User: What is the target, and where does the binder sit?
Target: MTPEKKVKQKVKKILKELSCYYCTPATGGYGFSGVPDFIVSYRGKFIGIECKANGNKPTALQEKNLNDIKNSLGQSLVVDETNVDMLECLILSSESNI
Starting binder: HLSPPELEVIAKKNGLGILFDRIFNSWEEVQALKKKAAELGDDGKDMMKKLNGMEKDVFGQFRAAKAERTKVLARQAEVEAAKAQ

Backbone model:
Amino acid sequence: MTPEKKVKQKVKKILKELSCYYCTPATGGYGFSGVPDFIVSYRGKFIGIECKANGNKPTALQEKNLNDIKNSLGQSLVVDETNVDMLECLILSSESNI
Amino acid sequence: HLSPPELEVIAKKNGLGILFDRIFNSWEEVQALKKKAAELGDDGKDMMKKLNGMEKDVFGQFRAAKAERTKVLARQAEVEAAKAQ
């Protein structure tokens, strides 16, 4: 199992514990490129999560998608081994509702 | 139109959101300082030890906040069940 897949599995476990909606977009060559690994709805907040490992950064196209989400008033997250353990805390901060 | 118990639950949930935001910000500050301490090598060793302790405290705060959230969600379920009667 690749390090990035391990990060994705941790994210999936967290999302299941939060009772949120999520999906993992498929890119069988017909969809948009560079979409986040997880699309999430939590308490009405649209959240895009890009998973990375081993110090890798989002590609330019992945960054464009994350920025488009942020500019549309969604939340954009880059999650890796260094911050995945606090992902739940970050998502739960949305319970204050802005 | 919300009843007093419903308003109490909403207020507690808003307070929890603010608390989680503060906990996460504290964690980010600790991570930034740990990066700087690591750059100092042996000169940052004592600071790193203190920062590791602070990080443990942040995770402790998170666990306590999650326990309180569980209590609030249980109370919410009670309020909703009473309303459905």

Model: The target is a VRR-NUC domain-containing protein. The site is its C-terminal helix, including Met86, Glu88, Cys89 and Leu92, and the tail running on to Ile98. The 85-residue minibinder meets it with two helices. Every structure and binding effect described here is a computational prediction, not a measurement.

User: What does N14R+E28D do to the binder?

Model: Predicted binding is improved, and this candidate becomes the parent sequence. Asn14, on the first helix, only grazes the target's tail, whereas Arg14 forms a salt bridge with Glu95 there, although the binder's Arg69 loses its own. Position 28 has no steady contact either way, so Arg14 is the likelier contributor.

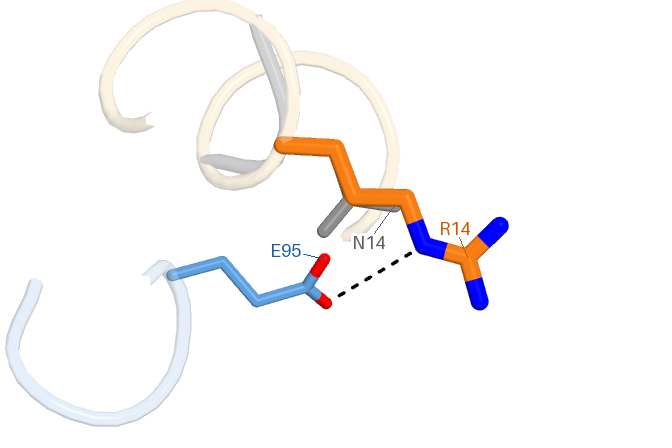
N14R beside target Glu95, with the old side chain gray, the new one orange and target residues blue. Dashes in these pictures mark polar contacts in a single prediction; some don't hold up in repeat predictions, and the text doesn't count them.

User: What about L16E+G17Q+F20S?

Model: It ranks far worse, with no reliable pose. In the parent sequence, Phe20 lies against target Cys89, Leu92, Ser93 and Ile98, with Leu16 also on Ile98 and Gly17 close by. Polar replacements probably strip away hydrophobic cover, though the edits cannot be separated.

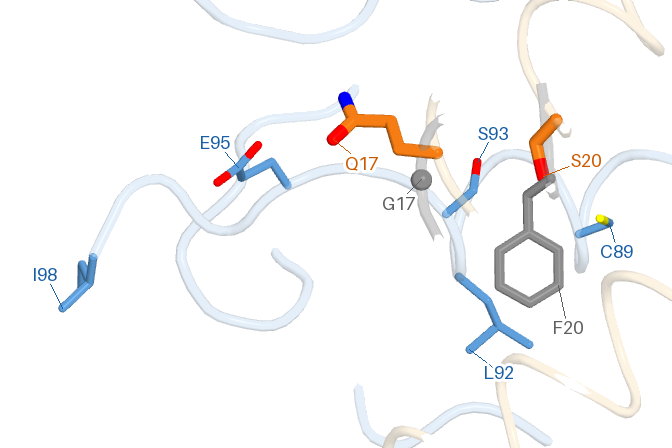
F20S and G17Q near target Cys89, Leu92, Ser93, Glu95 and Ile98.

User: And F20I alone?

Model: A large predicted loss, again without a trustworthy pose. Isoleucine is hydrophobic but shorter and branched, so the target surface around Cys89 and Leu92 seems to need the ring's reach and flat shape.

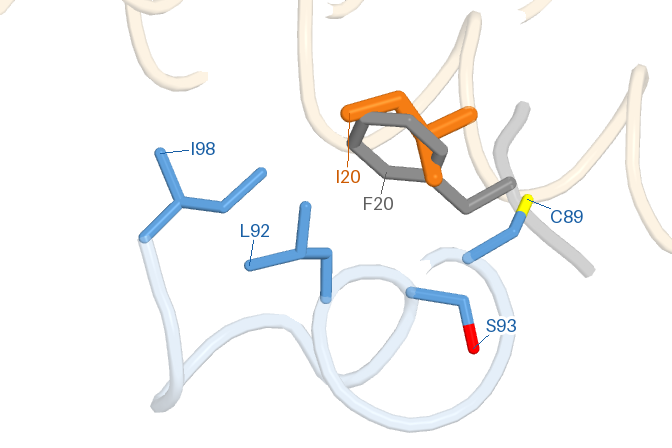
F20I near target Cys89, Leu92, Ser93 and Ile98.

User: How does K13R+I23K+F62Y fare?

Model: Far worse in rank, and its placement is uncertain. Lys13 originally touches target Ile98, while Ile23 and the second helix's Phe62 both cover target Cys89. Adding a charge and a hydroxyl at that nonpolar spot may be costly.

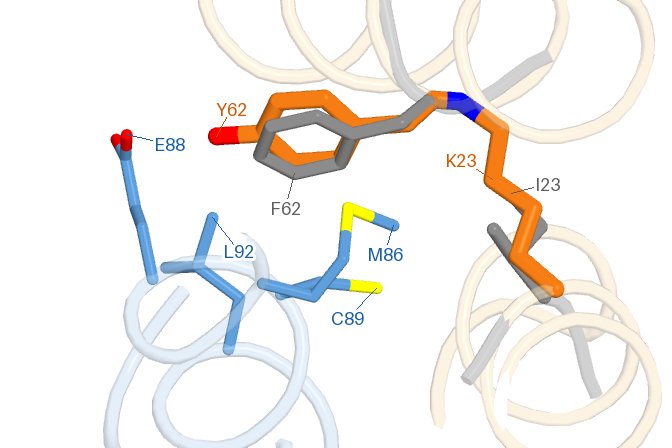
F62Y and I23K near target Met86, Glu88, Cys89 and Leu92.

User: What happens with P4E+D28E+R69K?

Model: Predicted binding is sharply reduced. Arg69, on the second helix, hydrogen-bonds to target Tyr42 and the Asn97 backbone and rests on Leu92 and Ile98. Lysine keeps only Leu92. Positions 4 and 28 make no lasting target contact, which points toward the loss of arginine's broad hydrogen-bonding head.

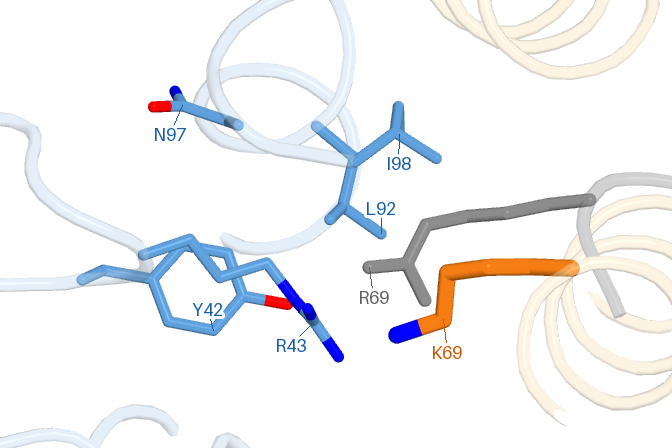
R69K near target Tyr42, Arg43, Leu92, Asn97 and Ile98.

User: And F24M+R69Q+L73P?

Model: This ranks far worse. Met24 retains Phe24's contacts with target Met86 and Leu90, but Gln69 lacks the arginine's hydrogen bonds, and the first helix loses packing on the target's tail. Proline may also distort the second helix, where Leu73 only skims the target.

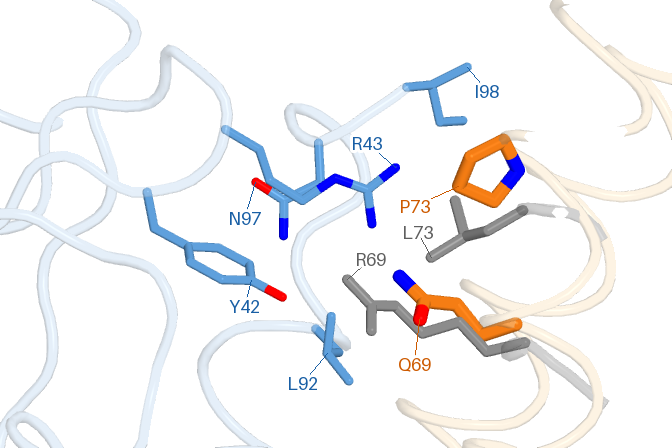
R69Q and L73P near target Tyr42, Arg43, Leu92, Asn97 and Ile98.

User: What does W27Y do?

Model: It brings a predicted loss. Both rings lie on target Met86, but tyrosine drops tryptophan's hydrogen bond to the target's Thr82 backbone. Binder residues 13, 14 and 16 also lose packing on the tail, so the cost may not be purely local.

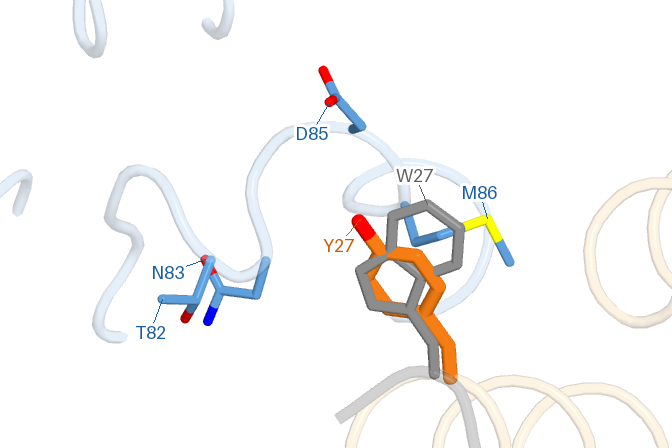
W27Y near target Thr82, Asn83, Asp85 and Met86.

User: And F62A?

Model: Predicted binding is greatly reduced, and no dependable pose emerges. Phe62 spans target Met86, Glu88 and Cys89. Alanine's methyl presumably leaves a gap in the middle of the interface.

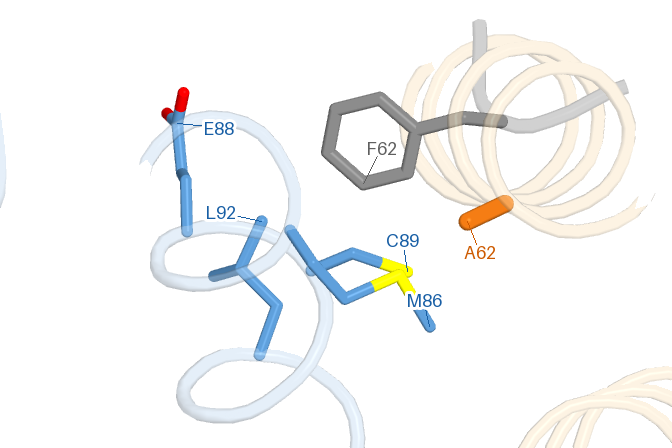
F62A near target Met86, Glu88, Cys89 and Leu92.

User: What about D21N+R69V?

Model: The candidate ranks far worse and cannot be placed reliably. Asp21 only brushes target Ser93, so suspicion falls on Val69, which is short and has no side-chain donor for target Tyr42 or Asn97.

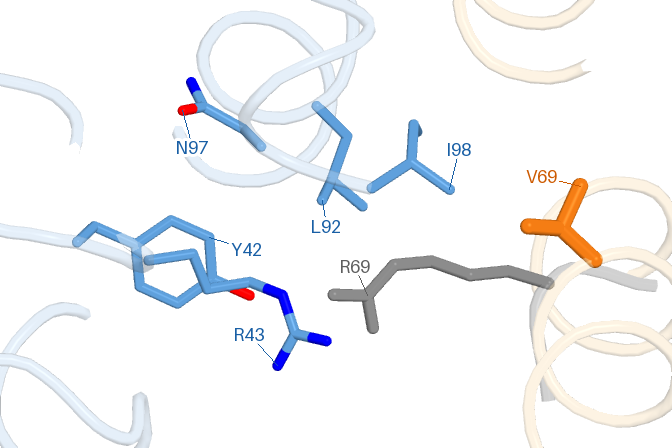
R69V near target Tyr42, Arg43, Leu92, Asn97 and Ile98.

User: How does G17R+W27Y+E80R fare?

Model: It ranks better and becomes the parent sequence. Where Gly17 offers almost nothing, Arg17 stretches along target Ser93, Ser94 and Glu95 and hydrogen-bonds to Asn97. The binder's Lys13 gains hydrogen bonds to the tail's backbone. Tyr27 still lies on target Met86, and Arg80 only grazes the tail. Since W27Y alone is a predicted loss, Arg17 plausibly drives the gain, though it is not isolated.

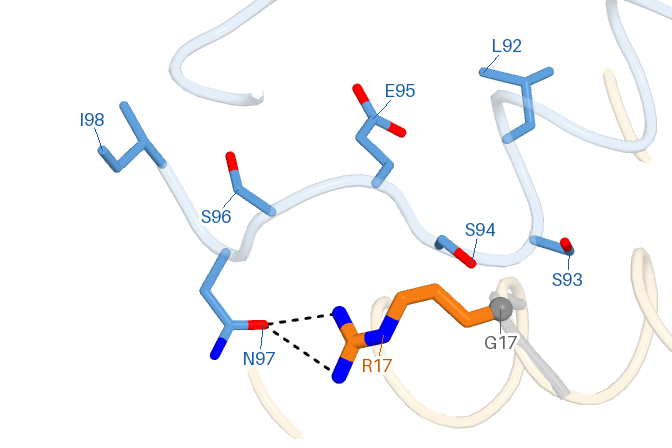
G17R along the target stretch from Leu92 to Ile98.

User: What about F20I+R69K+Q76S?

Model: A large predicted loss, with the pose unresolved. Gln76 is peripheral, but Phe20 covers target Cys89 and Leu92, and Arg69 now forms a salt bridge with target Glu95. F20I, already damaging alone, may be explanation enough.

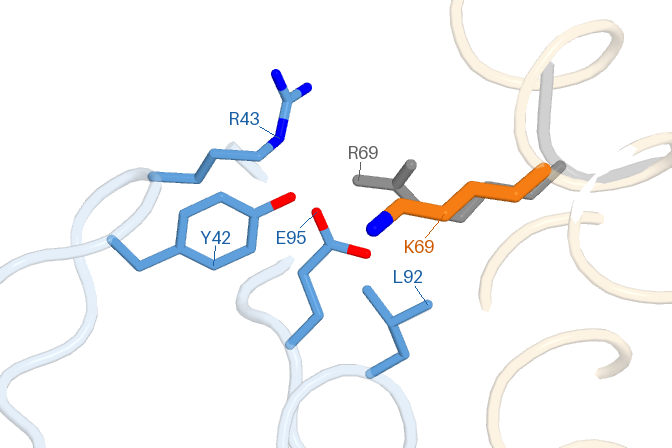
R69K near target Tyr42, Arg43, Leu92 and Glu95.

User: And R17Q+K66Q+R69M?

Model: Predicted binding is much reduced, and the binder shifts. Gln17 keeps target Ser93 and Ser94 but loses the hydrogen bond to Asn97. The salt bridges from Lys66 to target Glu88 and Arg69 to target Glu95 vanish. Removing these positive charges probably suits the acidic site poorly, even though Lys13 picks up Glu95.

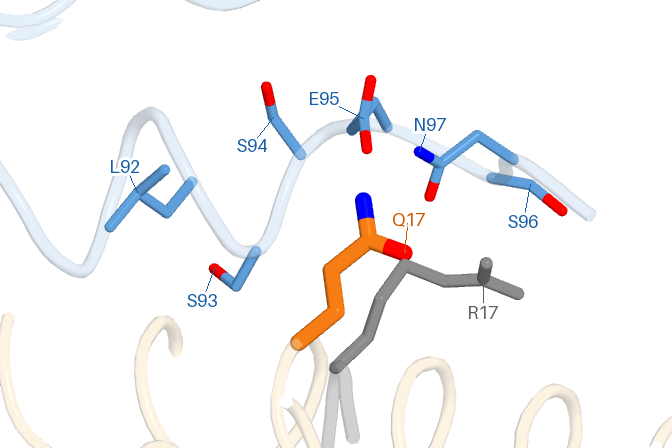
R17Q along the target stretch from Leu92 to Asn97.

User: What does D21K do?

Model: It gives a predicted gain and is carried into the parent sequence. Lys21 settles against target Ser93, which Asp21 hardly reaches. Elsewhere, Phe24 gains target Leu77, Tyr27 hydrogen-bonds to target Asn83, and Arg14 makes a backbone hydrogen bond with target Asn97. The longer chain and reversed charge may both help near an acidic surface.

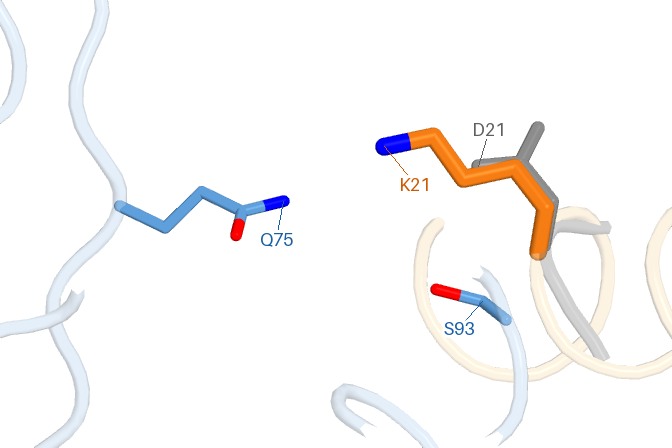
D21K near target Gln75 and Ser93.

User: How about K13R+F24L?

Model: Predicted binding is essentially unchanged, so the parent sequence stays. Arg13 keeps Lys13's tail contacts and adds a salt bridge to target Glu95 and more backbone hydrogen bonds, but approaches the target's like-charged Arg43. Leu24 holds target Met86 and Leu90 and trades Leu77 for Cys89. Gains and costs may cancel.

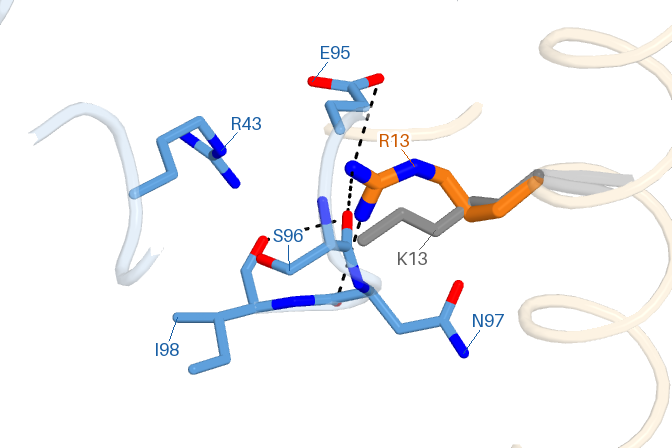
K13R near target Arg43, Glu95, Ser96, Asn97 and Ile98.

User: And R14E+K66L+Q76Y?

Model: That ranks far worse, with no credible pose. Leucine cannot replace Lys66's salt bridge to target Glu88, and Glu14 puts negative charge where Arg14 meets the target's acidic tail. Either could hurt, while Gln76 has little contact to lose.

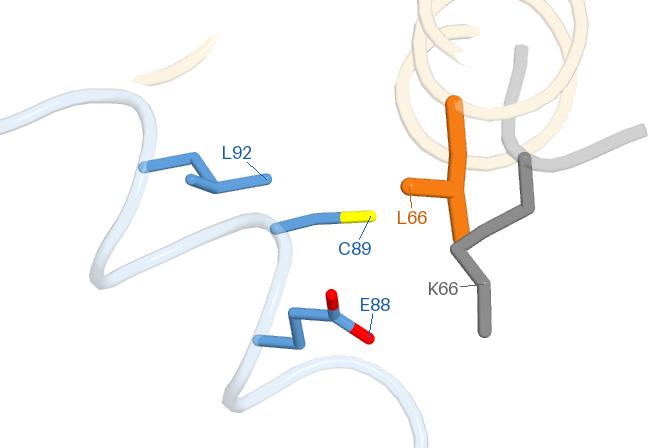
K66L near target Glu88, Cys89 and Leu92.

User: What happens with K13S+F24L?

Model: Predicted binding is heavily reduced. Ser13 touches target Ile98 but loses lysine's hydrogen bond to its backbone. Leu24 contacts target Cys89 and Leu90, giving up Leu77 and Met86. The same leucine is tolerated alongside Arg13, suggesting that position 13 needs a long, basic side chain, at least with Leu24.

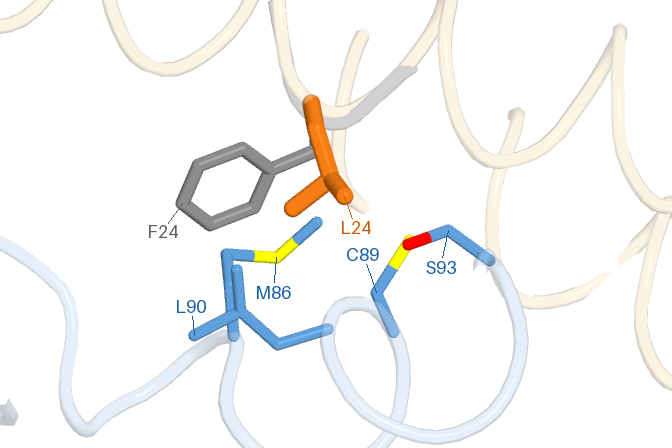
F24L near target Met86, Cys89, Leu90 and Ser93.

User: What about I10Y+Y27W+V58F?

Model: It ranks far worse. Tyr10 exchanges Ile10's packing on target Ile98 for a hydrogen bond to Asn97. Trp27 spreads over target Thr82, Asn83, Asp85 and Met86 but lacks Tyr27's hydrogen bond to Asn83. Position 58 only skims target Met86 either way. These contacts do not explain so large a drop, especially as tryptophan beats tyrosine in an earlier parent sequence.

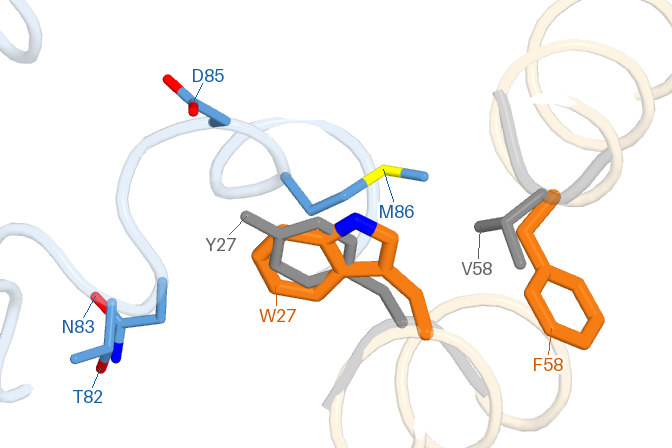
Y27W and V58F near target Thr82, Asn83, Asp85 and Met86.

User: Which design is best overall?

Model: The parent sequence carrying N14R+G17R+D21K+W27Y+E28D+E80R. It ranks far better than the start, and its predicted interface is confident.
Final binder: HLSPPELEVIAKKRGLRILFKRIFNSYDEVQALKKKAAELGDDGKDMMKKLNGMEKDVFGQFRAAKAERTKVLARQAEVRAAKAQ

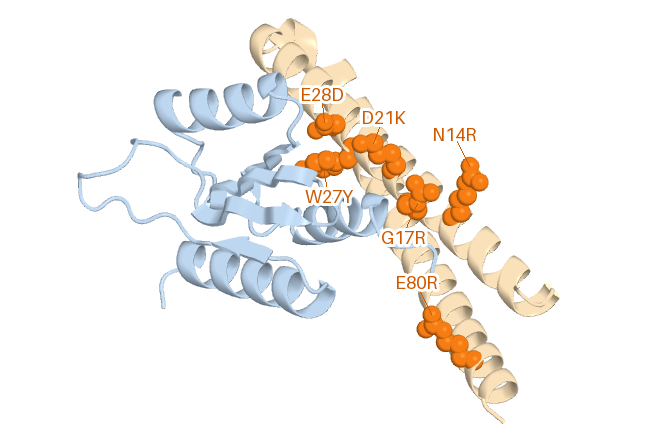
The final complex, with the target pale blue, the binder pale orange and side chains that differ from the start as orange spheres.

User: So what does this target want from a binder?

Model: The predictions favor a hydrophobic center bordered by long, basic side chains. Binder Phe20 and Phe62, the best-supported anchors, cover the target helix around Cys89, helped by Ile23, Phe24 and Phe59. Position 24 can take leucine alongside Arg13. Position 27 sets an aromatic ring on target Met86, and which ring does better may depend on context.

At the border, they favor Lys66 facing target Glu88, Arg69 facing target Glu95 and Lys21 on target Ser93. Arg14, Arg17 and lysine or arginine at 13 hold the target's tail.

They argue against shrinking Phe20 or Phe62. More tentatively, since those edits come in groups, avoid polar residues in the center, acidic ones beside the tail, and replacing Lys66 or Arg69.